Student: The target is a DUF4920 domain-containing protein from unclassified Flavobacteriales, possibly just one domain of it.

Its sequence is: MKKISYFILFILLASCSNQNTELQIFGNQEMTEEGKITTKELLQTLSTEDSAFVKVEAVINSICQKKGCWMYVDLGEENEMLVRFKDYGFFVPMQASGKTAVIEGLAKVETLSVEWLKHLKEDANAPQEEIDAITEPETIYSISEATGVMIY

The starting minibinder, 64 residues long, is: QGYFSHEERLRIMEEFMEDARELGASQSVLDAMQDYYDRFRNDPDNIEAQRQFMDLFLRDFPNQ

Predicted structure:
């Protein structure tokens, strides 16, 4: 009983120390939360502007499982944003999926026209049925050169 | 967890080249990666070469 109890206590202490102690900042170490916006505010801004420099708070959906060199964050309304880091000069922890991040950088929106999407399929020698099925444009959200990321 | 140093970037690029070999990258891709690596190694201010190296890897192995 005594040796089992010490094992259990030691395991619990290690678990607690890893869970509650760190706001982590990657890249710009002087980054703060001041001026952060919601994903709803970002989507509203990008509905009228092609780009905006922001700090946006979002949940991390997925991260590059090799070295953390990119991530997708949830924008809400079934939208995701691809985040890559300035000059690939820092990465994020691969285990941070599901955590909340604040991302600093130039956010951009691009709309890929039906004509362009069909062109890409034609260049790939896709079946005519796939080309003809393209009836709506695609919207792509990105921050390609994030200068900093906070992770909670 | 600030920005990587020049030596850290070189080490990371070497790891990505080994990863590309293990993933079966073509010789033309490996040669291009080696060329960007050499440009950056020989000129630490040539961040563009390091960026092109990473963009090439992620274009060909986007789920990595």
């Amino acid at each position: 009983m005594k040796k089992i109890s010490y094992f259990i206590l030691f395991i619990l202490l290690a678990s607690c120390s890893n869970q509650n102690t760190e706001l982590q900042i990657f890249g710009n170490q002087e980054m703060t939360e001041e001026g952060k916006i919601t994903t709803k505010e970002l989507l509203q801004t990008l509905s009228t502007e092609d780009s905006a420099f922001v700090k946006v708070e979002a949940v991390i959906n997925s991260i590059c499982q090799k070295k953390g060199c990119w991530m997708y964050v949830d924008l809400g309304e079934e939208n995701e944003m691809l985040v890559r880091f300035k000059d690939y000069g820092f990465f994020v922890p691969m285990q941070a999926s599901g955590k909340t991040a604040v991302i600093e950088g130039l956010a951009k929106v691009e709309t890929l026209s039906v004509e362009w999407l069909k062109h890409l399929k034609e260049d790939a020698n896709a079946p005519q049925e796939e080309i003809d099925a393209i009836t709506e444009p695609e919207t792509i959200y990105s921050i390609s050169e994030a200068t900093g990321v906070m992770i909670y | 967890q600030g920005y990587f140093s020049h030596e850290e970037r070189l080490r990371i690029m070497e790891e990505f080249m080994e990863d590309a070999r293990e993933l079966g990258a073509s010789q033309s891709v490996l040669d291009a990666m080696q060329d960007y690596y050499d440009r950056f190694r020989n000129d630490p201010d040539n961040i563009e070469a390091q960026r092109q190296f990473m963009d090439l890897f992620l274009r060909d192995f986007p789920n990595q």

What does the site look like?

Tutor: It consists largely of loops. All structures and binding effects here come from computation, with nothing measured in an experiment.

Binder Y3, F4 and I12 gather around the target's G89, F90 and F91, while the binder's third helix lies against target D87 and Y88. Acidic residues on its first helix face target K66 and K67, and its N-terminus runs alongside target F26 and G27.

Student: How does the binder mutant Q1M+Q50Y compare with the start?

Tutor: Predicted affinity increases, making it the incumbent, the design that further swaps build on. In the third helix, Q50 only grazes target D87 and Y88, whereas Y50 rests against Y88 and hydrogen-bonds to its backbone. M1 retains the terminal contacts and adds a backbone hydrogen bond with target I25. Tyrosine's ring and hydroxyl plausibly suit the aromatic loop around target Y88, but neither swap is tested alone.

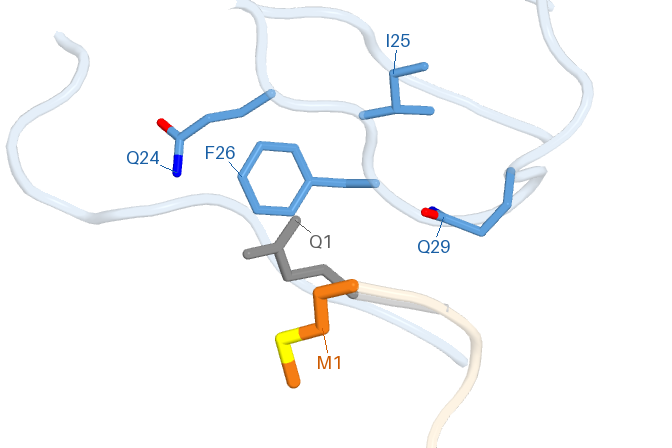
Q1M beside target I25, F26 and Q29, with the old side chain gray, the new one orange and target residues blue. Here and below, any dashes link polar atoms that lie close in one sampled model; some don't hold up in repeat predictions, and the text doesn't count them.

Student: What about D55Q+L58F, in the third helix?

Tutor: The pair is predicted to be tolerated, with no real gain, so the incumbent stays. Q55 loses the hydrogen bond to target Y88 but still leans on it, and F58 touches target C69 and Y88 as leucine does. That hydrogen bond seems dispensable here.

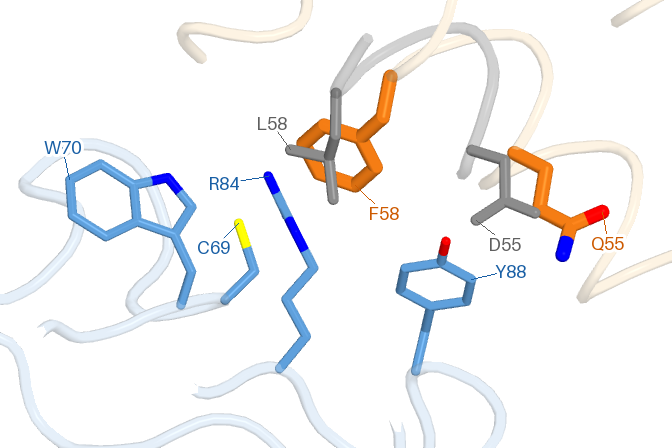
D55Q+L58F with target C69, W70, R84 and Y88.

Student: And R9Y+Y50W+R51M+N63G?

Tutor: This mutant scores far below the incumbent. It has no reliable placement on the target, so its contacts are unknown. The swaps remove the Y50 hydroxyl that bonds to target Y88 and the R51 charge that pairs with target D87, and either loss might contribute.

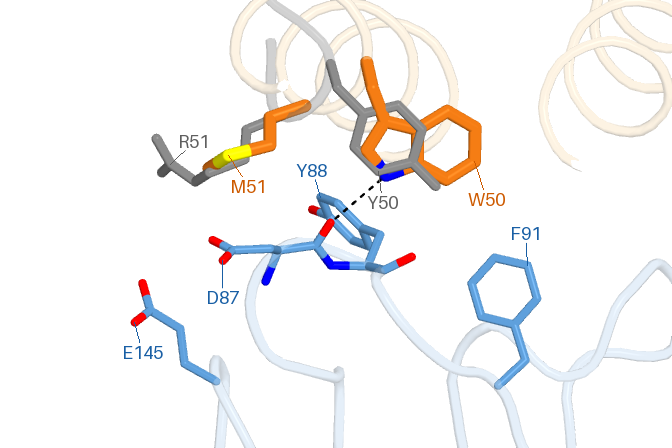
Y50W+R51M near target D87, Y88, F91 and E145.

Student: What does F4I+I12R+Y50F+R51G do?

Tutor: Predicted affinity decreases sharply, and the modelled complex is too uncertain to read. In the incumbent, F4 and I12 both press against target F91. Shrinking one and charging the other could spoil that hydrophobic patch, although F50 and G51 also give up polar links to target Y88 and D87.

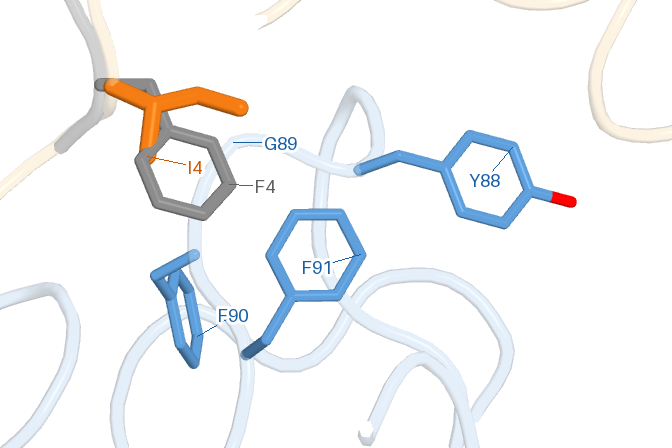
F4I beside target Y88, G89, F90 and F91.

Student: How does Y3F+R9K+L58G+P62K fare?

Tutor: It underperforms in silico. F3 still lies against target G27, G89 and F90, but has no hydroxyl for the backbone of target T147. G58 loses leucine's contact with target C69 and Y88, neither new lysine finds a steady partner, and binder I47 slips off target D87. Several modest losses may add up.

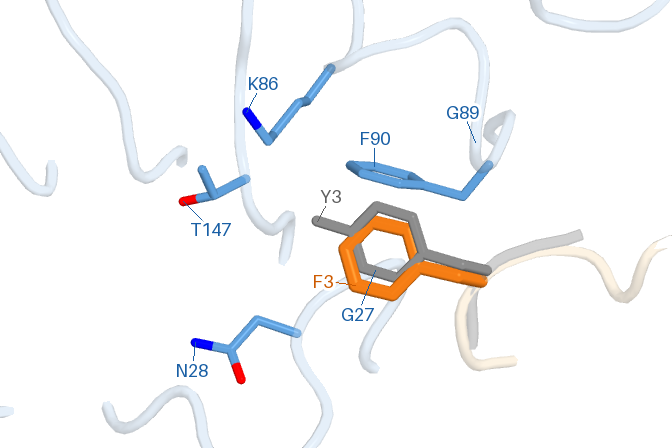
Y3F among target G27, G89, F90 and T147.

Student: What happens with D19A+F53L+L58E+R59E?

Tutor: It outperforms the incumbent in silico and replaces it. In the first helix, D19 by now only brushes target K67, whereas A19 settles against target K66. Alanine favors helices and can meet the hydrocarbon part of a lysine. However, E58 sits more loosely on target C69 and Y88 than leucine does, and positions 53 and 59 have no lasting target contact before or after. The contacts explain this gain poorly.

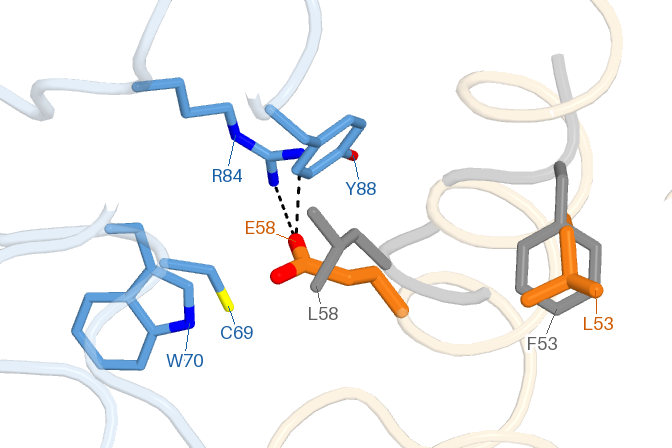
F53L+L58E with target C69, W70, R84 and Y88.

Student: From there, what about M1E+E58A?

Tutor: That is predicted to be severely damaging. E1 keeps its contacts with target F26, G27 and Q29 but loses the backbone bond to I25. A58 skims target R84 and Y88 and no longer reaches C69 or W70. Such small changes don't account for so large a drop.

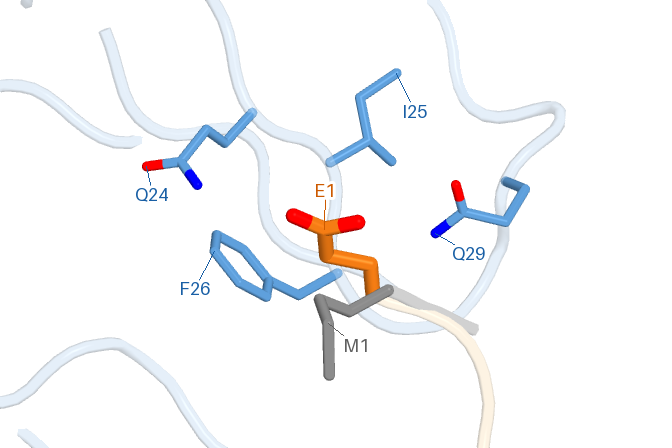
M1E beside target Q24, I25, F26 and Q29.

Student: And F4R+R9K+A19G+D55N?

Tutor: Predicted affinity decreases steeply, with no trustworthy binding geometry. The incumbent's F4 nestles against target G89, F90 and F91, where a charged arginine is probably a poor substitute. G19 also removes the methyl group that meets target K66 and may loosen the helix.

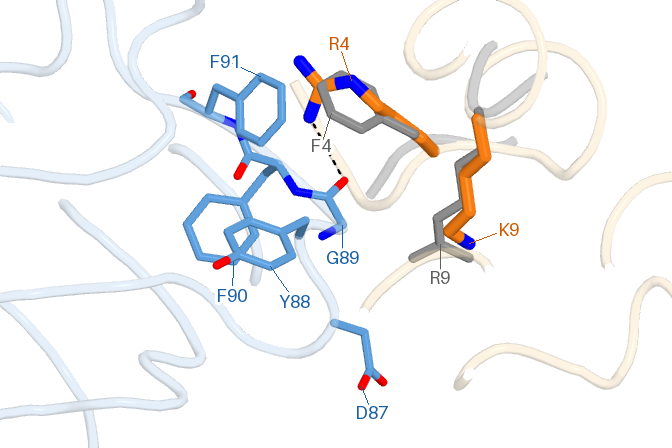
F4R+R9K near target D87, Y88, G89, F90 and F91.

Student: What comes of E15T+R51M?

Tutor: It scores far below the incumbent. The salt bridges from binder E15 to target K67 and from binder R51 to target D87 disappear. T15 and M51 still touch those same partners, which suggests that contact alone cannot replace complementary charge. Which swap costs more is unresolved.

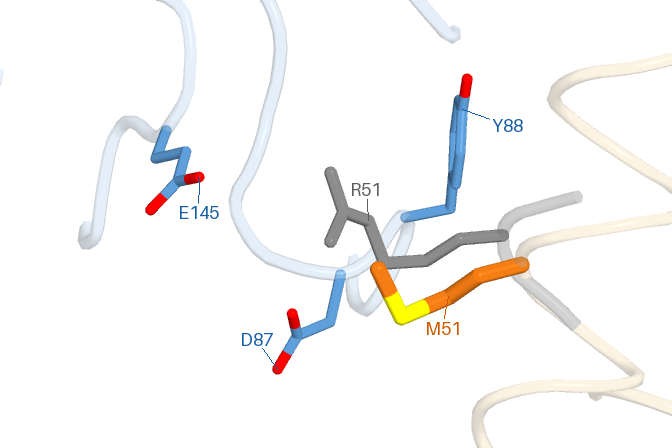
R51M with target D87, Y88 and E145.

Student: How about M1Q+R21E+Y50Q+E58F?

Tutor: This one underperforms in silico. Q50 gives up tyrosine's packing and hydrogen bond with target Y88. Meanwhile Q1 preserves methionine's contacts, position 21 stays off the interface, and F58 gains firmer contact with target C69, W70 and Y88. Losing Y50 is therefore the likeliest cause, though it is not isolated.

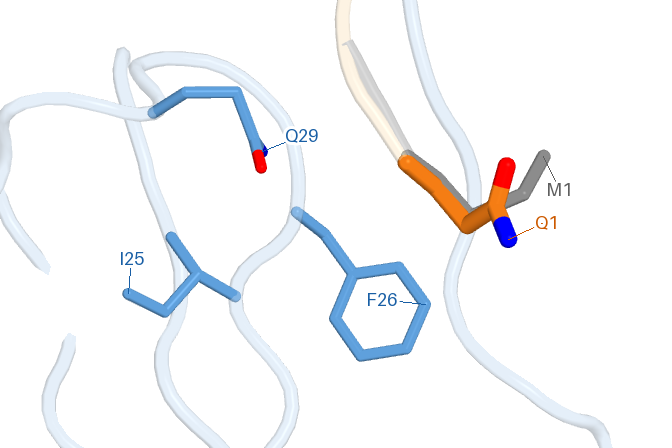
M1Q beside target I25, F26 and Q29.

Student: What is the outcome for Y3L+F4R+F16S+I47H?

Tutor: It is predicted to be highly damaging, and the binder cannot be placed with any certainty. The mutant strips away the Y3 and F4 rings around target G89 and F90, along with the F16 ring against target K66 and K67. It also replaces the isoleucine that meets target D87. Too little hydrophobic surface may remain.

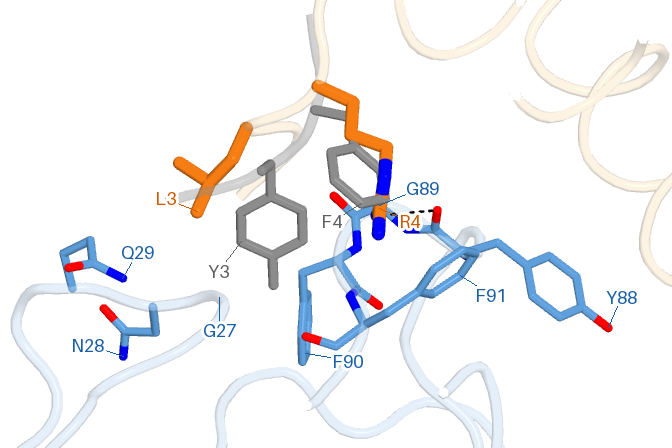
Y3L+F4R among target G27, G89, F90 and F91.

Student: Where does M1Q+H6Y+D55M+E58H land?

Tutor: It scores about level with the incumbent, which is kept. Q1 loses the backbone bond to target I25 but holds the other terminal contacts, and position 6, in the first helix, has no steady partner either way. M55 lies against target Y88 without aspartate's hydrogen bond, and H58 sits more snugly on target C69 and Y88. Once again, position 55 appears to manage with packing alone.

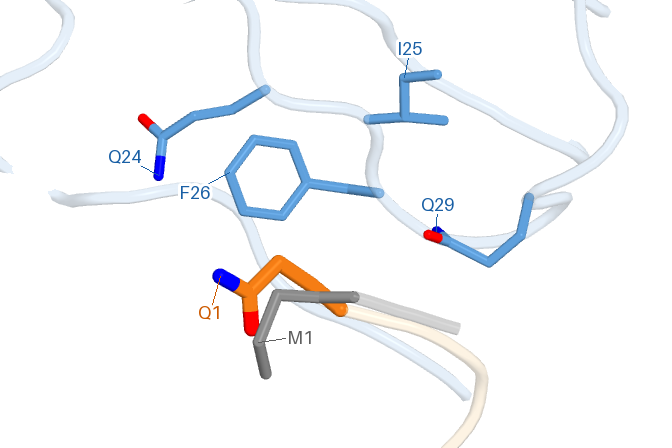
M1Q next to target Q24, I25, F26 and Q29.

Student: And E15Y+F16R+M54R+Q64M?

Tutor: It underperforms badly in silico, leaving no dependable structure. Judging from the incumbent, Y15 removes the acid paired with target K67, while R16 brings positive charge toward target K66 and K67, which could repel it. R54 also puts a charge where methionine lies against target Y88.

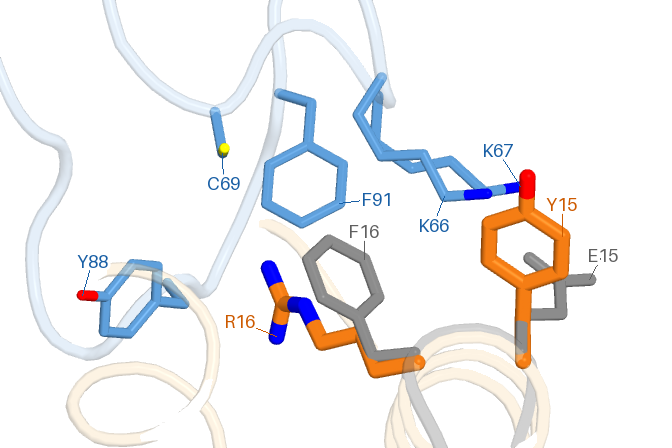
E15Y+F16R, laid onto the earlier design's pose, near target K66, K67, C69, Y88 and F91.

Student: What does M1W+E15M+Y50F+D55L give?

Tutor: Predicted affinity decreases greatly, and the new contacts cannot be read with confidence. E15M removes the charge that pairs with target K67, while Y50F and D55L remove the groups that hydrogen-bond to target Y88. Since other mutants tolerate losing the D55 bond, positions 15 and 50 are the stronger suspects, though the bulky W1 may also matter.

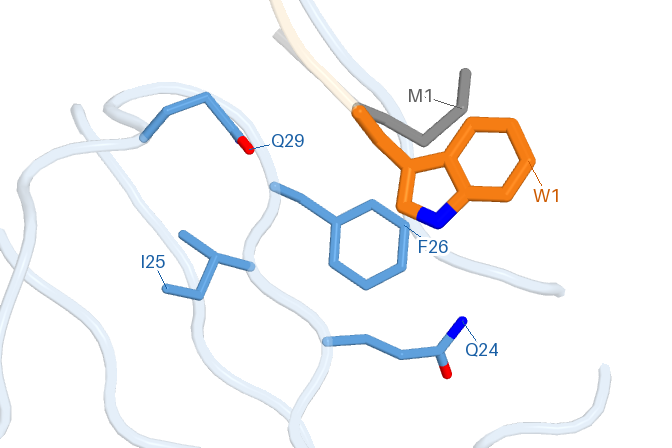
M1W beside target Q24, I25, F26 and Q29.

Student: How does I12S+A19G+R51G+M54R do?

Tutor: The mutant scores far below the incumbent and finds no convincing position on the target. It replaces the nonpolar side chains that meet target F91, K66 and Y88, and deletes the arginine paired with target D87. The new glycines could also weaken the first and third helices, so the binder's own fold may share the blame.

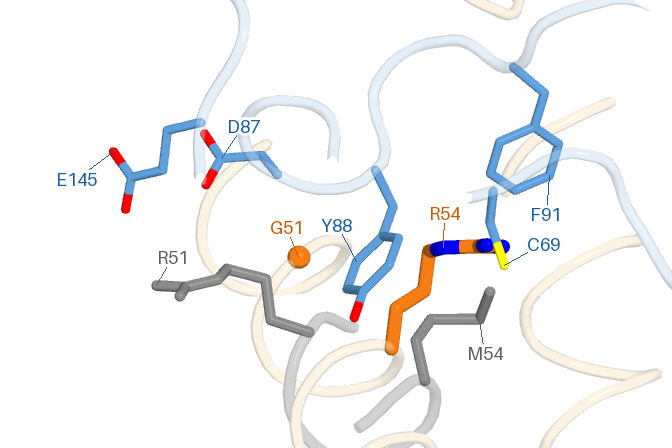
R51G+M54R near target C69, D87, Y88, F91 and E145.

Student: What about F16I+R51K+E58L+D60Y?

Tutor: It is predicted to be advantageous and becomes the incumbent. K51 keeps the salt bridge to target D87, adds one to target E145 and rests against Y88. L58 sits firmly on target W70 and R84, which glutamate only skims. I16 touches target K66 and K67 more lightly than phenylalanine does, and position 60 stays off the interface.

Elsewhere, binder D55 pairs with target R84, binder M54 reaches target C69, and binder R9 bonds to the backbone of target D87. In exchange, binder M1 and Y3 lose hydrogen bonds to target I25, G27 and T147. Better charge pairing and packing along the third helix probably outweigh those losses, but no single swap can take the credit.

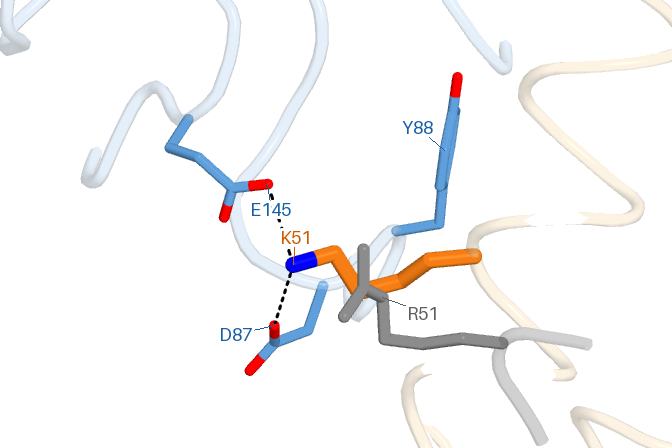
R51K with target D87, Y88 and E145.

Student: Which design comes out best overall?

Tutor: That last mutant, which scores far above the start and has a confidently predicted interface. It carries Q1M+F16I+D19A+Q50Y+R51K+F53L+R59E+D60Y, with position 58 back at its original leucine.

Its sequence is: MGYFSHEERLRIMEEIMEAARELGASQSVLDAMQDYYDRFRNDPDNIEAYKQLMDLFLEYFPNQ

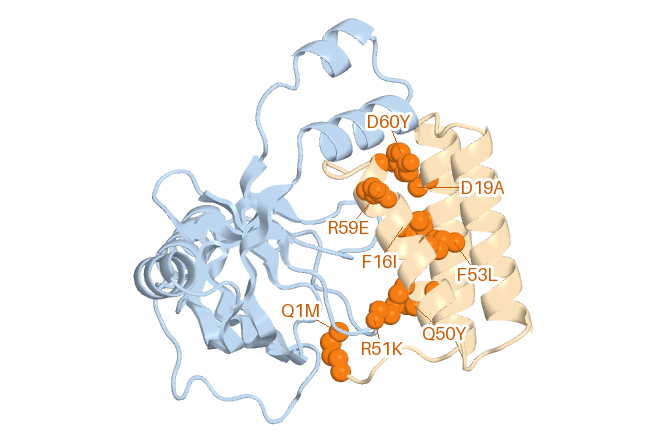
The whole final complex, with the target pale blue, the binder pale orange and side chains that differ from the start as orange spheres.

Student: So what does this target want from a binder?

Tutor: The predictions favor a binder that surrounds the target loop from D87 to F91. That means aromatic rings at binder positions 3 and 4, a nonpolar side chain at 12 for target F91, and tyrosine at 50 with methionine at 54 for target Y88. Around this core they favor matched charges: an acid at binder 15 for target K67 and a base at binder 51 for target D87, where lysine also reaches target E145. Alanine fits at 19, while positions 55 and 58 accept several kinds of side chain, with aspartate and leucine in the best design.

The predictions disfavor mutants that put arginine at the nonpolar positions 4, 12, 16 or 54, remove the charges at 15 and 51, replace Y50, or bring glycine into the helices. Every swap comes in combination with others, so these preferences remain inferences from the overall pattern.